# Tuning a minibinder against a YgiT-type zinc finger protein

The target is a bacterial YgiT-type zinc finger domain-containing protein. Its site combines a helix with neighbouring strands and loops, and the binder is a helical protein of 66 residues.

Target sequence: MKCDFCDNERVNIRKVSRTYGQGKDLLVIENIPVINCPECGEIYLTAETLHEIERIKSNRKTLAVTRFVEVANFGEENPPLAV

Starting binder: MTYEEMVASENFQAIIEKAEKVQGKLSDKKREKIAEIFYEFIQRTFGDGEATAEDAEDFYRDTVRA

Here is the predicted structure of the unmutated complex.
Amino acid sequence: MKCDFCDNERVNIRKVSRTYGQGKDLLVIENIPVINCPECGEIYLTAETLHEIERIKSNRKTLAVTRFVEVANFGEENPPLAV
Amino acid sequence: MTYEEMVASENFQAIIEKAEKVQGKLSDKKREKIAEIFYEFIQRTFGDGEATAEDAEDFYRDTVRA
């Protein structure tokens, strides 16, 4: 696989999680492959990966699994009781 | 949409404006590479159509600020 910025043939692929939307509309996509090029230092997603992310967002009712997640507000000392 | 139409689009200009607010002026090389990735994304995802403003915002977060 080549780096789109410098044509280095040996890039690293890292898997990351990203969030889309906010609050009750929050979607988490895990295992997104991010290209990391050690030669030029660029970190980016390919167009193919961006397309797959869009596909997941468009079909989230079918593709996403509901899980409970802990949410913290930055700087909160005394959060309200969880419901 | 064509490459020239994409580069002139409000969505692409917004991506560049956001990047330059945070990172300072982008080099011509980096701007061109961002354009190439965004163009390929549009071709794969929308074909002859155009990305929404929300898609451009997500692209900025995912690729320019990744």

The target offers hydrophobic side chains at F5, Y44, L45, A47 and L50, along with polar ones at R18, E42, E48, H51, E54 and K57. The binder meets it with helices 3 and 4. All structures and binding effects here are computed, and would take experiments to confirm. Changes are always in the binder, and the partners they contact are in the target.

## Candidate 1: K30R and A66N

Binder K30 grazes target E42, while A66, at the C terminus, rests on I43. With K30R and A66N, predicted binding improves, and both are kept. R30 forms a salt bridge with E42 and lies against F5; N66 retains I43 and hydrogen-bonds to R18. Either could explain the gain.

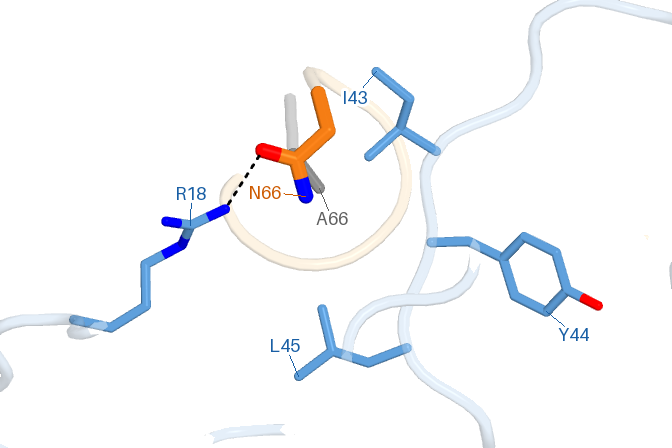
A66N beside target R18, I43, Y44 and L45, with the old side chain gray, the new one orange and target residues blue. Each close-up shows one of several predicted models, with close polar atoms joined by dashes; only those that persist from model to model count as bonds in the text.

## Candidate 2: E10P and I42V

Neither E10 in binder helix 2 nor I42 in helix 3 has a lasting target contact. The double mutant is classed as affinity-neutral in the prediction, and is not kept. The new side chains also stay clear of the target, probably why little changes.

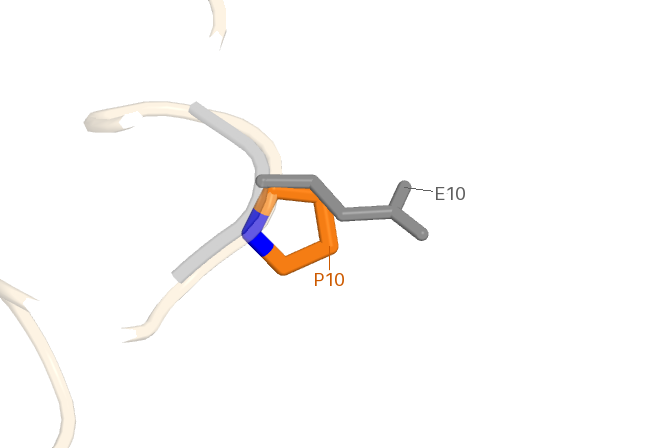
E10P, with no target residue near enough to draw.

## Candidate 3: T63V

T63, in helix 4, lightly brushes target I43, Y44, L45 and L50. The computed binding verdict on T63V is an improvement, and it carries forward. Valine's contacts remain light, now including F5. Binder D62 gains a backbone hydrogen bond to target L45, while binder F41 loses H51. Replacing a hydroxyl with a methyl probably suits these nonpolar surroundings.

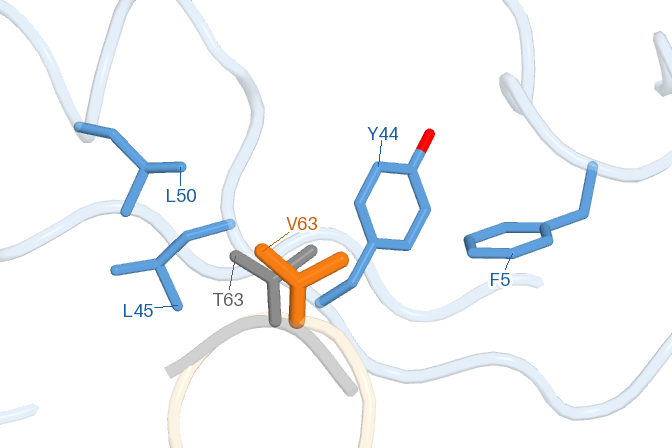
T63V among target F5, Y44, L45 and L50.

## Candidate 4: T45L

Binder T45, in helix 3, hydrogen-bonds to target H51 and leans on E54. With T45L, predicted binding weakens sharply, so threonine stays. No reliable bound arrangement emerges, but leucine is larger and has no hydroxyl to offer histidine, and either could matter.

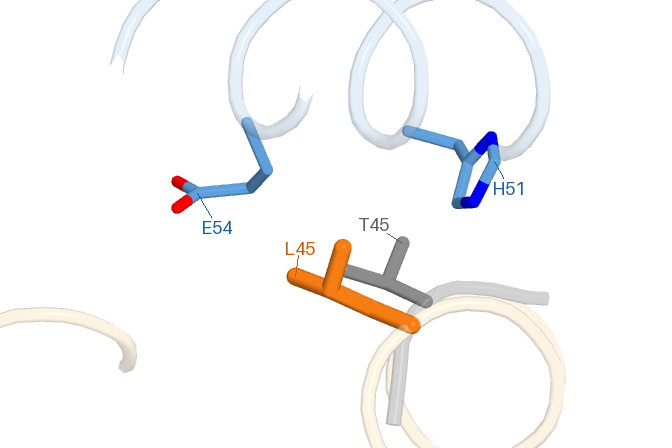
T45L beside target H51 and E54.

## Candidate 5: R44K

Binder R44, in helix 3, lies along target A47, E48 and H51, with a backbone hydrogen bond to H51. R44K is classed as affinity-enhancing in the model and joins the best design so far. Lysine gives up only A47, and binder F41 regains H51. The smaller side chain may let its neighbours settle better.

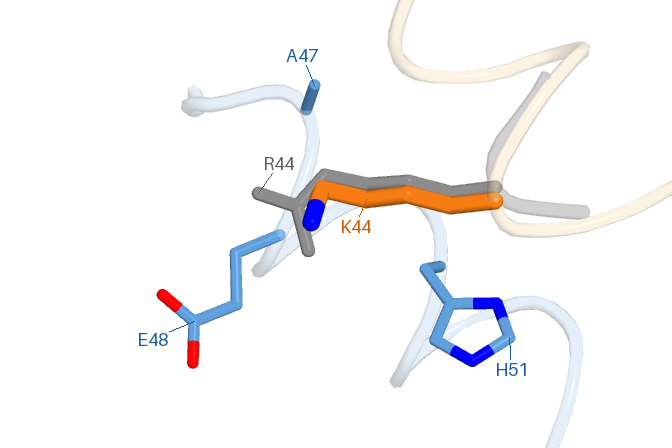
R44K beside target A47, E48 and H51.

## Candidate 6: F46R

F46, in helix 3, only skims target E54. The predicted binding verdict on F46R is much worse, and it is dropped. The complex cannot be modelled with confidence. So slight a contact hardly explains this; perhaps the ring supports the binder's own fold.

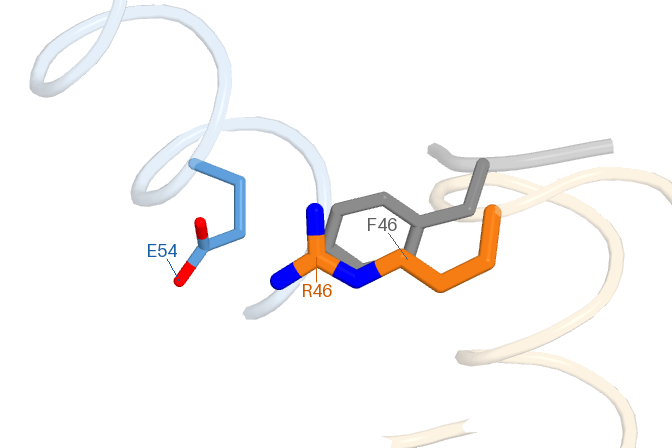
F46R near target E54.

## Candidate 7: R30K

Binder R30 touches target F5 and pairs with E42. With R30K, modelled binding weakens, so arginine stays. Lysine keeps both interactions and binder K33 even picks up D4, so the contacts give no clear reason. Arginine's broad, flat guanidinium group may fit the ring and carboxylate better.

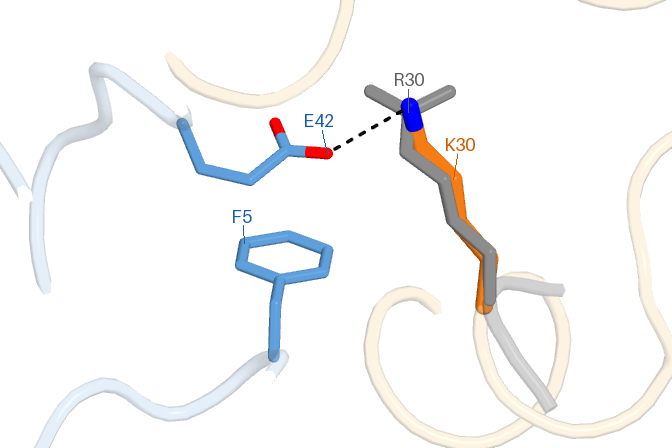
R30K beside target F5 and E42.

## Candidate 8: F59L

F59, in helix 4, sits against target L50. F59L is predicted to be strongly affinity-reducing and is set aside. The binder has no dependable placement, which suggests that leucine, though hydrophobic, cannot fill the ring's space.

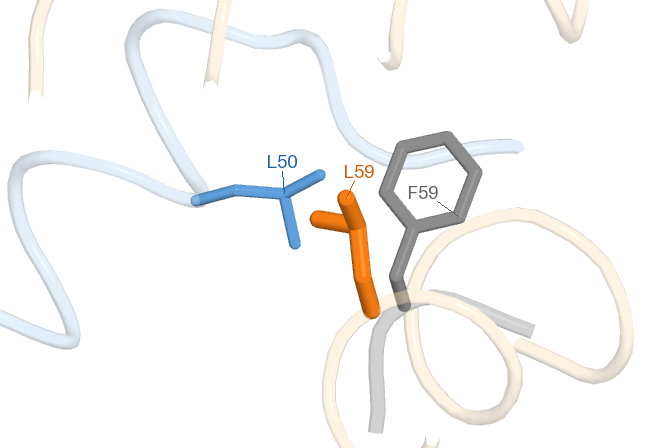
F59L beside target L50.

## Candidate 9: D55G

D55, in helix 4, forms a salt bridge with target K57 but sits near the like-charged E54. The computed binding verdict on D55G is worse, and the best design so far stands. Glycine scarcely reaches target E54 and forfeits the bridge, while binder I37, F41 and R61 lose contacts with Y44, H51 and T19 respectively. Glycine may both leave a gap and loosen the helix.

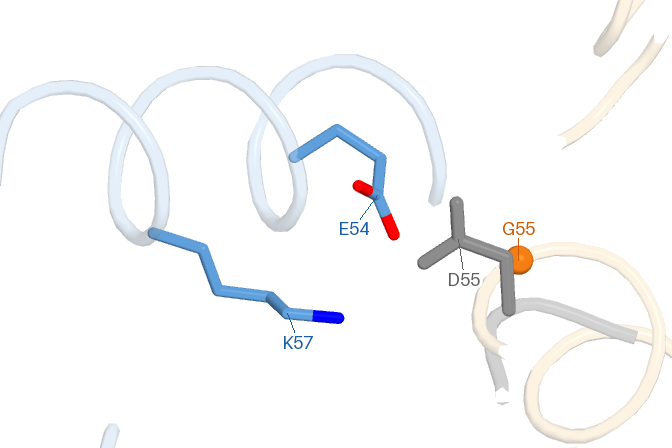
D55G near target E54 and K57.

## Candidate 10: K44T

Binder K44 lies against target E48 and H51. With K44T, predicted binding weakens greatly, so lysine remains. The backbone hydrogen bond to H51 survives, but the packing disappears and binder F41 loses H51. A short, beta-branched side chain probably cannot span this surface.

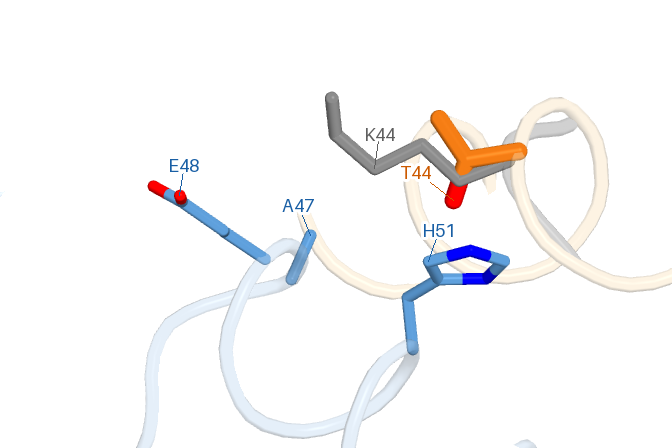
K44T near target A47, E48 and H51.

## Candidate 11: K44L

The same lysine, resting on target E48 and H51, now becomes leucine. K44L is classed as affinity-neutral by the computation and is not adopted. Leucine preserves those contacts and adds A47, while binder E40 comes near the like-charged E48. Reach and packing seem to matter more here than positive charge.

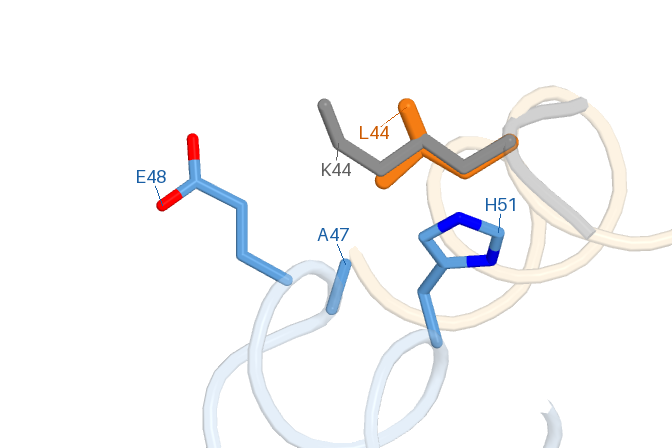
K44L beside target A47, E48 and H51.

## Candidate 12: I37Y

I37, in helix 3, nestles among target D4, F5, Y44 and A47. The predicted binding verdict on I37Y is far worse, and isoleucine stays. No trustworthy complex results, likely because tyrosine is too large for so enclosed a position.

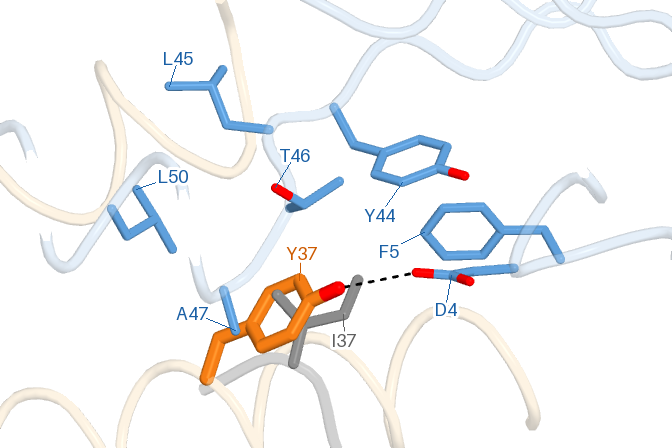
I37Y among target residues including D4, F5, Y44, A47 and L50.

## Candidate 13: D55V

Binder D55 still pairs with target K57 next to the acidic E54. With D55V, predicted binding improves, and valine is kept. It rests against target E54. Shedding the repulsion while supplying packing, which glycine could not, apparently outweighs the lost salt bridge.

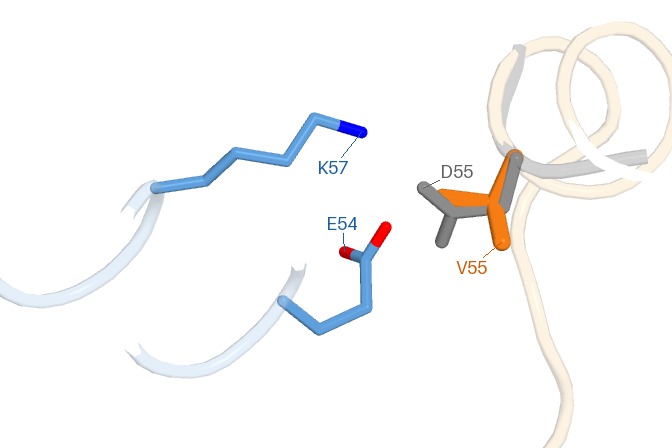
D55V beside target E54 and K57.

## Candidate 14: V55L

Binder V55, lying against target E54, grows by one carbon. V55L is classed as strongly affinity-reducing in the model and is discarded. The binder's placement becomes uncertain; the longer side chain may crowd the target helix.

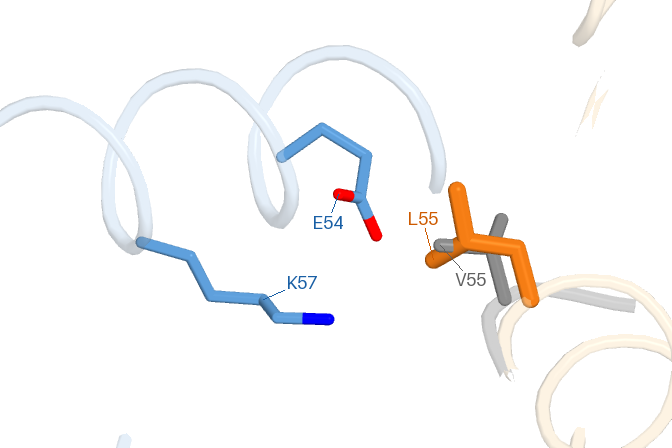
V55L near target E54 and K57.

## Candidate 15: K33V, K44R and G49R

In helix 3, K33 touches target F5 and K44 touches H51, while G49, in a loop, has no regular partner. The computed binding verdict on the trio is an improvement, and all three carry forward. V33 covers D4 and F5, R44 spans A47, E48 and H51, and R49 makes no lasting contact. Binder V63 gains L50, while I37 loses D4 and V55 loses E54. Broader packing may be responsible, but no single change can take the credit.

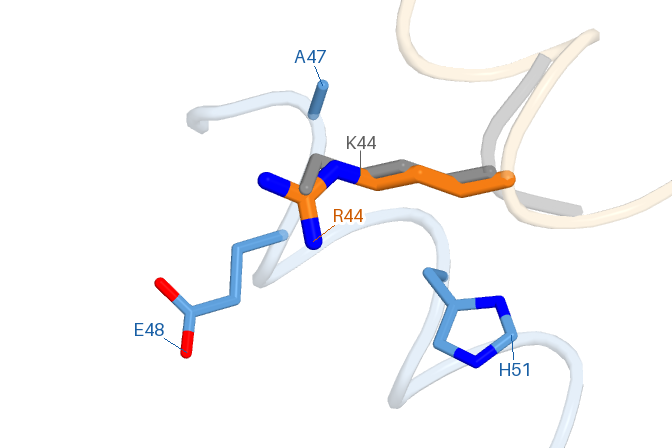
K44R beside target A47, E48 and H51.

## Candidate 16: N11L, V33K and E36R

Binder V33 contacts target D4 and F5; N11 in helix 2 and E36 in helix 3 have no steady partners. With N11L, V33K and E36R, predicted binding weakens greatly, and none is kept. K33 holds only F5, binder V63 loses L50, and I37 regains D4. L11 and R36 stay off the target but could affect the fold, so the loss cannot be pinned on position 33.

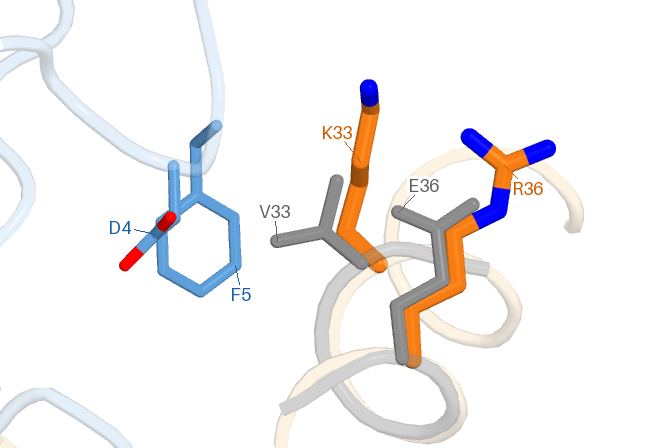
V33K and E36R near target D4 and F5.

## What the target wants

The best design overall is candidate 15: MTYEEMVASENFQAIIEKAEKVQGKLSDKRREVIAEIFYEFIQRTFGDREATAEVAEDFYRDVVRN

It carries K30R, K33V, G49R, D55V, T63V and A66N. It is predicted to bind far better than the start, with a confidently modelled interface.

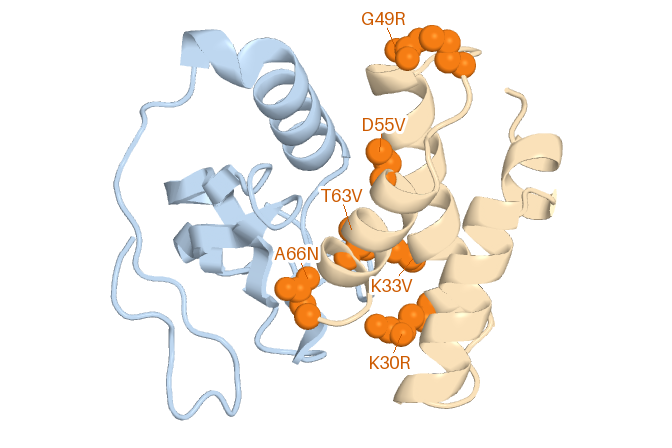
The final complex, with the target pale blue, the binder pale orange and side chains that differ from the start as orange spheres.

The predictions favor a closely fitted hydrophobic centre: binder I37 on target F5, Y44 and A47, binder F41 along the target helix, and F59 and V63 on L50. Around it they favor polar anchors, with arginine at 30 for target E42 and threonine at 45 for H51. Binder D58, R61, D62 and N66 add polar links to target K57, T19, Y20 and R18, though none is tested alone.

Position 44 does well with enough length to reach target E48 and H51, as arginine, lysine or leucine has. Valine is the best residue tried at 55, and is plausible but not isolated at 33. The predictions argue against oversized residues at 37 or 55, glycine at 55, threonine at 44, leucine at 45 or 59, and arginine in place of binder F46, however little that ring touches the target.